Q: The target is the major capsid protein of a member of the Pseudomonadota, possibly only one domain of it, and the binder is a 64-residue minibinder. How does the starting design sit on it?
Target sequence: MTQLLNLGQARVVDPILTTIVQGYTNGELVGNFLFPVVPVEVSGGKVIQFGKEAFQLYDTQRAPGGRAARINAGYQGVPYALENHGLDAQVPDEISRDAQRVPGIDLAKVYIKTVQDSLGLGVEVAQATMARDATKYDANHKLALAGTAKWSDPSSDPAANVNAGREAIRASTGRYPNTLLLSAMAFTALRFHPKILEKFKYTSSASITEDMLAKYFNVDRVVVGGAVKADDKGNFTDVWGADAVLAYVPIRAGNLSEATKVGATIQQPSYGYTYTMRGHPNVEQPYRDNPSRSWVYGLNWERAPVLSGITSGFLFQTVA
Starting binder sequence: SREKILFMPRGAYAFVKPEGYAILFYDGRRYALRAKDVEELIRREPPEMRRHLEILLRLVREMS

Co-folded model of the target and the binder:
Amino acid sequence: MTQLLNLGQARVVDPILTTIVQGYTNGELVGNFLFPVVPVEVSGGKVIQFGKEAFQLYDTQRAPGGRAARINAGYQGVPYALENHGLDAQVPDEISRDAQRVPGIDLAKVYIKTVQDSLGLGVEVAQATMARDATKYDANHKLALAGTAKWSDPSSDPAANVNAGREAIRASTGRYPNTLLLSAMAFTALRFHPKILEKFKYTSSASITEDMLAKYFNVDRVVVGGAVKADDKGNFTDVWGADAVLAYVPIRAGNLSEATKVGATIQQPSYGYTYTMRGHPNVEQPYRDNPSRSWVYGLNWERAPVLSGITSGFLFQTVA
Amino acid sequence: SREKILFMPRGAYAFVKPEGYAILFYDGRRYALRAKDVEELIRREPPEMRRHLEILLRLVREMS
Repeated sequence: MTQLLNLGQARVVDPILTTIVQGYTNGELVGNFLFPVVPVEVSGGKVIQFGKEAFQLYDTQRAPGGRAARINAGYQGVPYALENHGLDAQVPDEISRDAQRVPGIDLAKVYIKTVQDSLGLGVEVAQATMARDATKYDANHKLALAGTAKWSDPSSDPAANVNAGREAIRASTGRYPNTLLLSAMAFTALRFHPKILEKFKYTSSASITEDMLAKYFNVDRVVVGGAVKADDKGNFTDVWGADAVLAYVPIRAGNLSEATKVGATIQQPSYGYTYTMRGHPNVEQPYRDNPSRSWVYGLNWERAPVLSGITSGFLFQTVA
Repeated sequence: SREKILFMPRGAYAFVKPEGYAILFYDGRRYALRAKDVEELIRREPPEMRRHLEILLRLVREMS
């Protein structure tokens, strides 16, 4: 009996197309700064949940006898399952032929960019949906702004709001947060805020930058999420809404090779992680769809963003 | 089901969402389309687009 090779069962990867897809970046996508990527070898397992004790730094002065203090980490295993949020790119024969013949425009780059933007947006939406879910945060780890308290109002005090969030995280975990993610609306409100402009009035005439806001709020980094998504009516909405998120994400968590070593279940305490199948995103070898006279390119991204250390986060809702 | 991208003539393309609708980029405009909206486009668009709109219709129906 001849067994037909099912591409879904064998899933041959195209290494050239995979390299092209993995080499693309989009500066509007910032969710990985809250949810650093961790490659995994299996599609299911347990996520480390970090309790507030896992973030605490014990005194590094010598213990009795001059030894360094130990750090105890509180771990819990929470099940996860990677979801395949890849896509199929379907290219009818007429389109492939025409793309090769248009002078002055590389339509292959347009197709690759369109596919890559869609893959990245899907991850960003999942990350933002988790981070913006106020039900995930304790009452003292969130703040909804309204009226004249919004950062878009000149009488507001963004420094006081962010400092209260920094103190809430410190009081819960013993660590100050190092990362502030701003929606585009929040960033616009802050960069034109009179109190912030006054603080920097003697610098160059350049506009307020993310680095200047990082200094203003006393965090290591400020990142701005500018992504938009379409709803089922065709309206575009901001993926990060009018929100901001303050979190502790350790610098080494951005170094994925450290997170994937032997004992990969031992991860640094972090607000979040994005678990991703190793080698994803990838591109399967194309297959023929005869009824539509098309080539179909399967792109895979098996991933699961998770909130692994929610006590190290603070949500600012509707700040603009 | 996975999200799909269908490339189409005249520089058009459509995202087919798992929720059973499409976002069509066509002629510099964006359209949110359910199956009934695609059926109407098939009736009014030029013949060169019809085959591809029929593919789009099938994809939207399969996602629902």

A: In the model, the binder's first strand runs along the target strand from Leu87 to Pro92, with backbone hydrogen bonds from binder Glu3, Ile5 and Phe7 to target Asp88 and Gln90. Binder Arg2 and Lys4 form salt bridges with target Asp88. Strands 3 and 4 of the binder lie near target residues 230 to 236, and its second helix places Arg51 by target Glu94 and Ser292. These structures, and every effect discussed below, are computed: a prediction model's rating of the interface stands in for any measurement, so real binding remains unknown.

Q: Take a variant with two mutations, phenylalanine 7 to arginine and tyrosine 21 to valine. Phe7 is in strand 1 against target Val91, Ile95 and Tyr111; Tyr21 is in strand 3 against target Asp231 and Asp232. What happens?

A: The pair is predicted to be strongly deleterious, and the starting design remains the best design so far. The model no longer places either new side chain reliably on the target. A charged arginine probably suits the largely hydrophobic surroundings of Phe7 poorly, but the two mutations are not separated, so neither can be blamed alone.

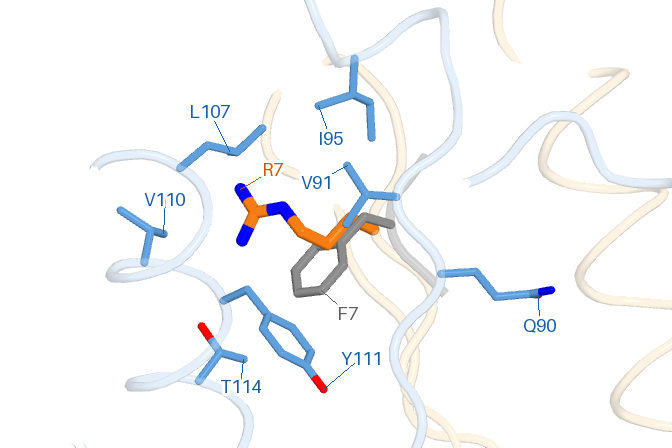
Close-up of phenylalanine 7 to arginine, with the old side chain in gray, the new one in orange and target residues including Val91, Ile95 and Tyr111 in blue. Dashes in these pictures mark polar contacts in a single prediction; only those that persist from model to model count as bonds in the text.

Q: What about phenylalanine 25 to asparagine, in strand 3, where the phenylalanine only grazes target Phe236?

A: This variant ranks higher, so asparagine 25 is carried forward in the best design so far. The contacts don't explain the gain: the slight touch on target Phe236 goes, and asparagine makes no lasting contact in its place. One possible inference is that a polar side chain is more at ease than an aromatic one where the target offers so little cover.

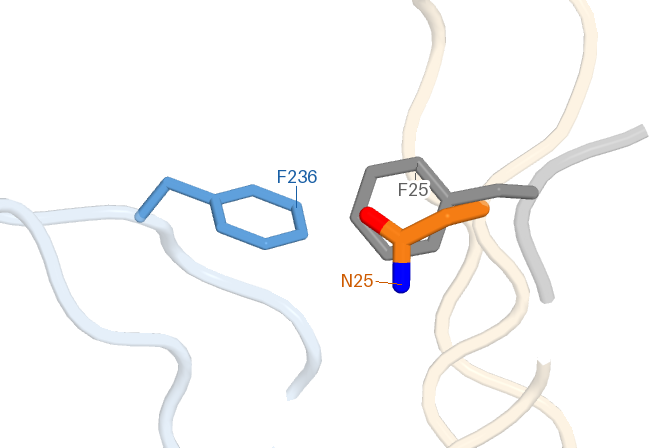
Close-up of phenylalanine 25 to asparagine, with target Phe236.

Q: Now arginine 2 to isoleucine. This loop arginine reaches target Asp88 by a salt bridge, hydrogen-bonds to target Asn300 and to the backbone of target Leu87 and Leu299, and lies against target Gly86 and Leu87.

A: The mutation is predicted to weaken binding, and arginine 2 stays. Isoleucine keeps the contact with target Gly86 and Leu87 but loses the salt bridge and all the side-chain hydrogen bonds. The likely reason is that a hydrophobic side chain cannot replace those polar and charged links.

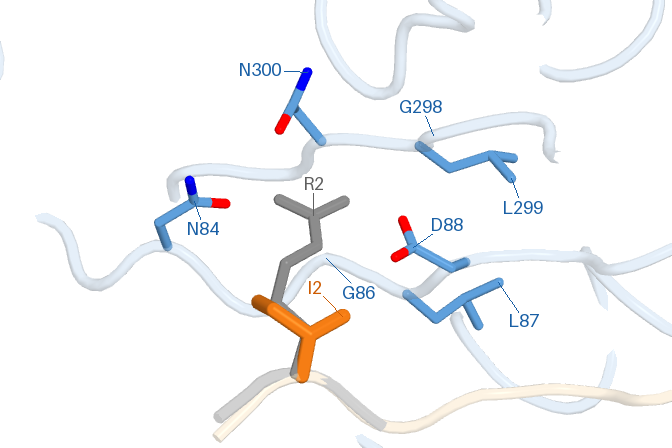
Close-up of arginine 2 to isoleucine, with target residues including Gly86, Leu87, Asp88 and Asn300.

Q: In strand 3, isoleucine 23 rests on target Ala230. Does changing isoleucine 23 to aspartate matter?

A: It is predicted to be neutral, so isoleucine 23 is kept. Aspartate only brushes target Ala230. The original contact is small, which may be why losing most of it costs so little.

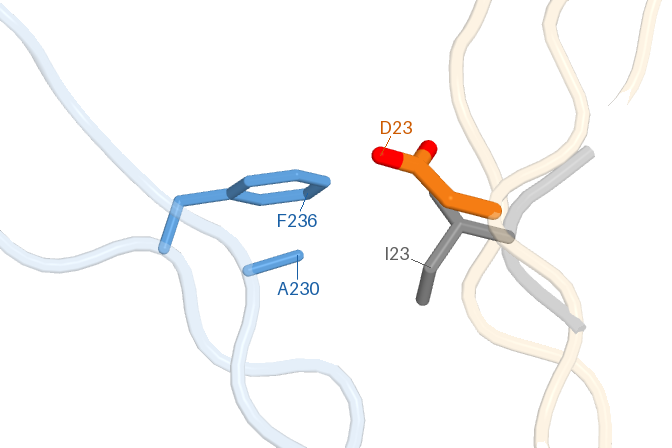
Close-up of isoleucine 23 to aspartate, with target Ala230 and Phe236.

Q: Back at position 2, how does arginine 2 to asparagine fare, given a side chain that is polar but short and uncharged?

A: That variant ranks lower than the best design so far, which keeps its arginine. Asparagine still hydrogen-bonds to target Asp88 and touches target Gly86, while binder Glu3 gains contact with target Leu87. The salt bridge and the links to target Leu87, Leu299 and Asn300 are gone, so polarity without arginine's length and charge seems insufficient.

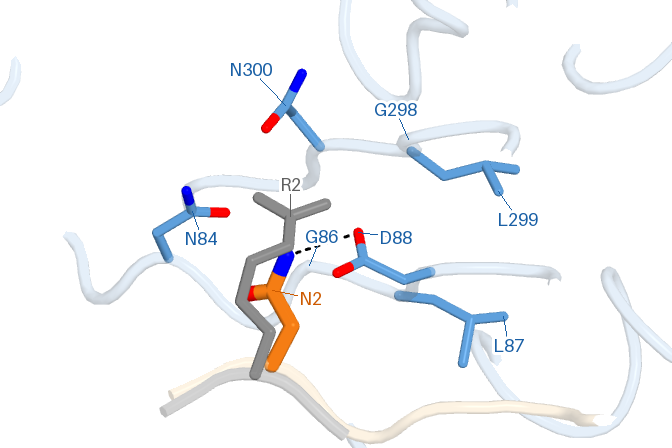
Close-up of arginine 2 to asparagine, with target residues including Gly86, Asp88, Leu299 and Asn300.

Q: Another variant joins phenylalanine 15 to asparagine with tyrosine 21 to phenylalanine. Phe15, in strand 2, sits against target Ser118; Tyr21 lies on target Asp231 and Asp232.

A: Together they are predicted to boost binding, and both join the best design so far. Asparagine 15 hydrogen-bonds to target Ser118, where the phenylalanine could only pack. Phenylalanine 21 stays on both aspartates and adds target Ala230, while binder Ile5 also reaches target Thr114. A polar partner for serine is a plausible part of the gain, but nothing here divides the credit.

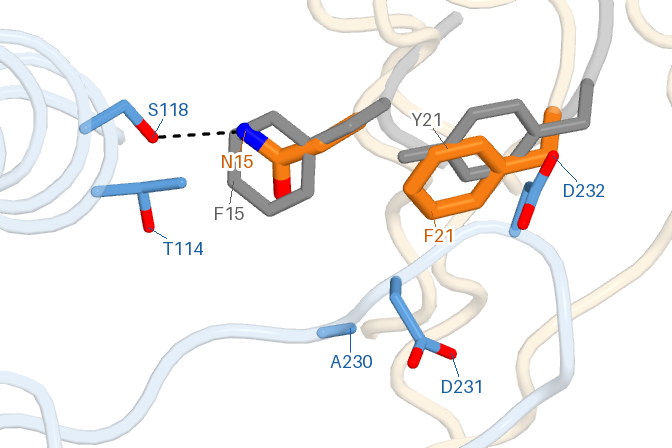
Close-up of phenylalanine 15 to asparagine and tyrosine 21 to phenylalanine, with target Thr114, Ser118, Ala230, Asp231 and Asp232.

Q: Could a large aromatic side chain work at position 2, as in arginine 2 to tyrosine?

A: It is predicted to be deleterious, and arginine 2 again stays. Tyrosine hydrogen-bonds to target Asn84 and Asn300 and packs on target Asn84 and Gly86, so it is hardly idle. What it lacks is a positive charge for target Asp88, which probably explains the drop.

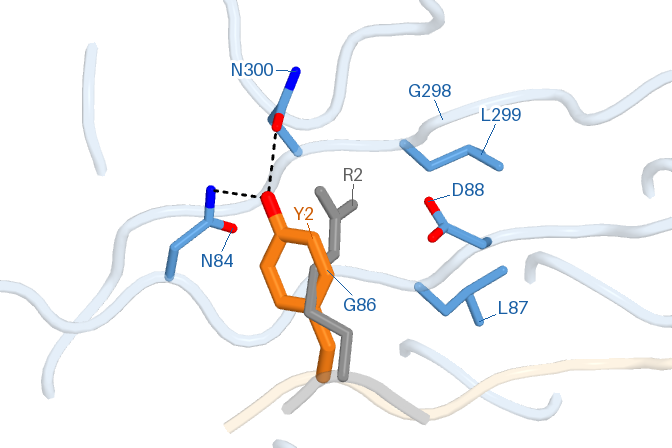
Close-up of arginine 2 to tyrosine, with target residues including Asn84, Gly86, Asp88 and Asn300.

Q: Arginine 51, in helix 2, has a salt bridge with target Glu94, a hydrogen bond to the backbone of target Ser292, and contact with target Arg293 despite the like charge. What does arginine 51 to leucine do?

A: The mutation is predicted to diminish binding, so the best design so far is unchanged. Leucine merely skims target Glu94 and loses the other contacts, though binder Glu3 gains one with target Leu87. An uncharged side chain cannot answer the glutamate's negative charge, which likely outweighs any relief from being near target Arg293.

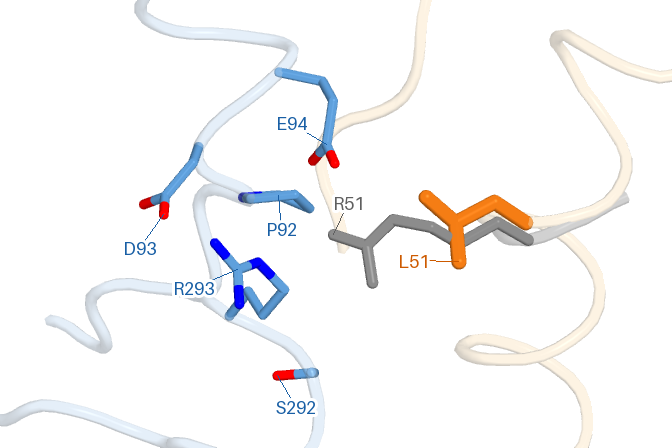
Close-up of arginine 51 to leucine, with target residues including Glu94, Ser292 and Arg293.

Q: Isoleucine 5, in strand 1, packs on target Leu87, Thr114 and Val115, and its backbone bonds to target Asp88 and Gln90. What follows from isoleucine 5 to alanine?

A: Alanine ranks lower, and isoleucine 5 is retained. The backbone hydrogen bonds survive and target Ala89 is newly touched, but contact with target Thr114 and Val115 disappears. Extra contacts from binder Glu3 do not make up the difference. Alanine is probably too small to fill the space.

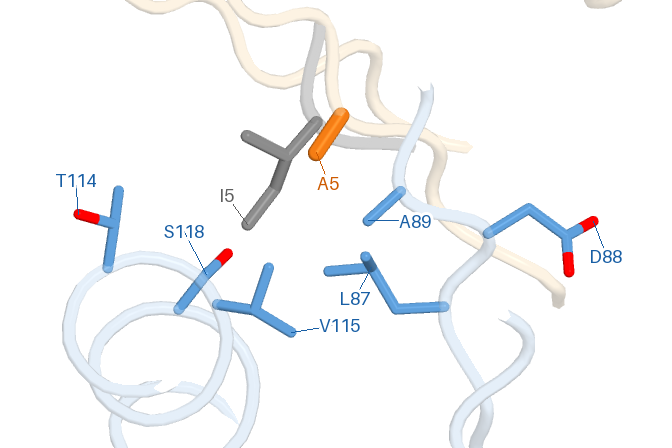
Close-up of isoleucine 5 to alanine, with target residues including Leu87, Ala89, Thr114 and Val115.

Q: Lysine 4, also in strand 1, has a salt bridge with target Asp88. Does lysine 4 to arginine, with the charge conserved, change anything?

A: Yes, it is predicted to strengthen binding, and arginine 4 enters the best design so far. The salt bridge to target Asp88 remains, and arginine adds a hydrogen bond to target Gln90 and packing on both residues. Its larger, more hydrogen-bond-rich end group is the likely reason.

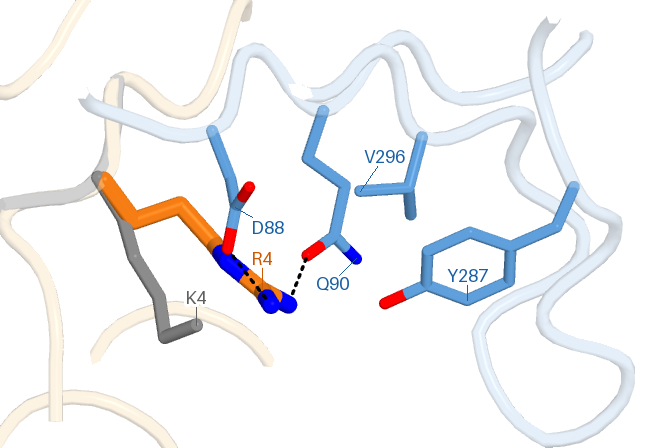
Close-up of lysine 4 to arginine, with target residues including Asp88 and Gln90.

Q: In strand 4, alanine 32 touches target Gly234 and Phe236. What about alanine 32 to arginine?

A: The model sees no real change; the mutation is predicted to be neutral and is not carried forward. Arginine packs on target Lys233 and Gly234, but contact with target Phe236 is lost, and binder Phe21 lets go of target Asp231 and Asp232. New and lost contacts may roughly cancel.

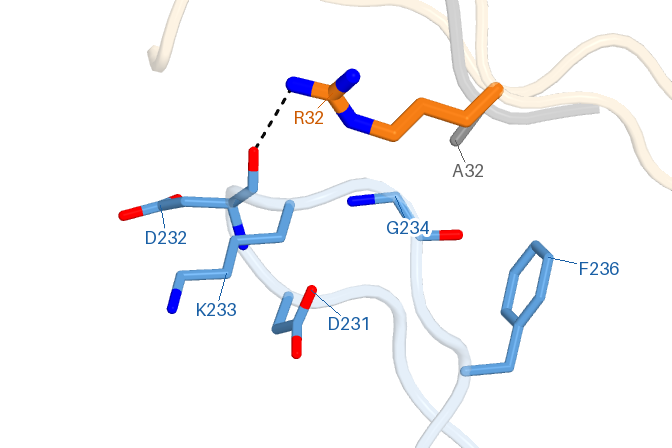
Close-up of alanine 32 to arginine, with target residues including Lys233, Gly234 and Phe236.

Q: Consider arginine 4 to tyrosine with leucine 6 to asparagine, both in strand 1. Leu6 packs on target Gln90 and Pro92.

A: This double variant ranks far lower, leaving arginine 4 and leucine 6 in place. Tyrosine 4 packs on target Asp88 but has neither the salt bridge nor any contact with target Gln90. Asparagine 6 hardly meets target Gln90 and loses target Pro92. Lost charge and lost hydrophobic packing could both contribute; their shares are unknown.

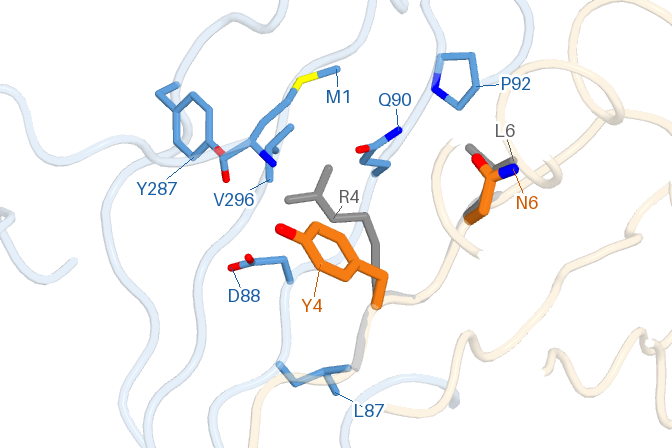
Close-up of arginine 4 to tyrosine and leucine 6 to asparagine, with target residues including Asp88, Gln90 and Pro92.

Q: And glutamate 3 to isoleucine together with phenylalanine 21 to tyrosine? Glu3 is a loop residue that packs on target Leu87 and bonds through its backbone to target Asp88.

A: The pair is predicted to weaken binding, so neither mutation is kept. Isoleucine 3 retains the backbone bond but not the contact with target Leu87; tyrosine 21 holds both aspartates but loses target Ala230. Binder Arg4 also leaves target Gln90, while binder Arg58 gains a salt bridge with target Asp289. The contacts do not show which mutation matters more.

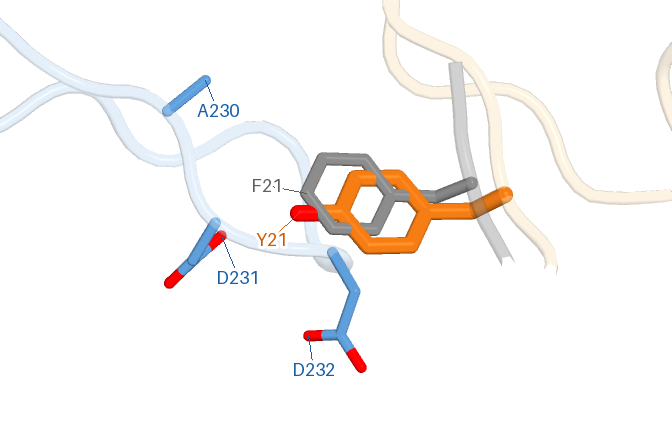
Close-up of phenylalanine 21 to tyrosine, with target Ala230, Asp231 and Asp232.

Q: What does arginine 34 to isoleucine do, when this loop arginine hydrogen-bonds to the backbone of target Asp232?

A: It is predicted to be neutral, and arginine 34 stays. Isoleucine makes no lasting contact with the target, so the hydrogen bond it removes apparently contributes little to the predicted binding.

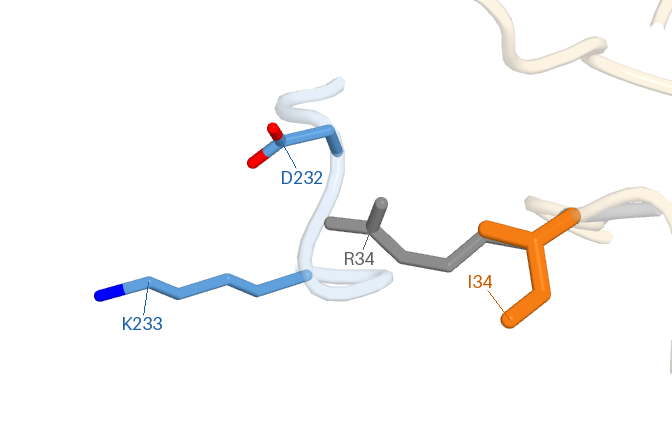
Close-up of arginine 34 to isoleucine, with target Asp232 and Lys233.

Q: Which design comes out on top, and what does this target want from a binder?

A: The overall best carries lysine 4 to arginine, phenylalanine 15 to asparagine, tyrosine 21 to phenylalanine and phenylalanine 25 to asparagine, and it ranks far higher than the starting design.
Final binder sequence: SRERILFMPRGAYANVKPEGFAILNYDGRRYALRAKDVEELIRREPPEMRRHLEILLRLVREMS

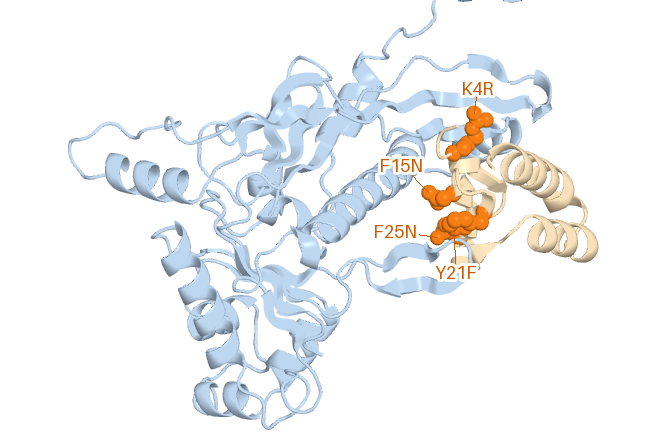
The whole final complex, with the target in pale blue, the binder in pale orange and the side chains that differ from the start as orange spheres.

The predictions favor positive charge facing target Asp88 and Glu94. Position 2 wants arginine, since isoleucine, asparagine and tyrosine all rank lower. Position 4 prefers arginine to lysine, and position 51 prefers arginine to leucine. Between these charges, position 5 needs a hydrophobic side chain bigger than alanine. Leucine 6 and phenylalanine 7 also look worth keeping hydrophobic, though their replacements were only tried in pairs.

Asparagine 15 and phenylalanine 21 are favored as a pair, with their separate value unsettled. Asparagine suits position 25, for reasons the contacts leave open. Positions 23, 32 and 34 tolerate the single mutations tried, so they seem to carry little of the interface. The main things to avoid are giving up the arginines near target Asp88 and Glu94, and shrinking the side chain at position 5; placing polar or charged groups at positions 6 and 7 also looks risky, with less certainty.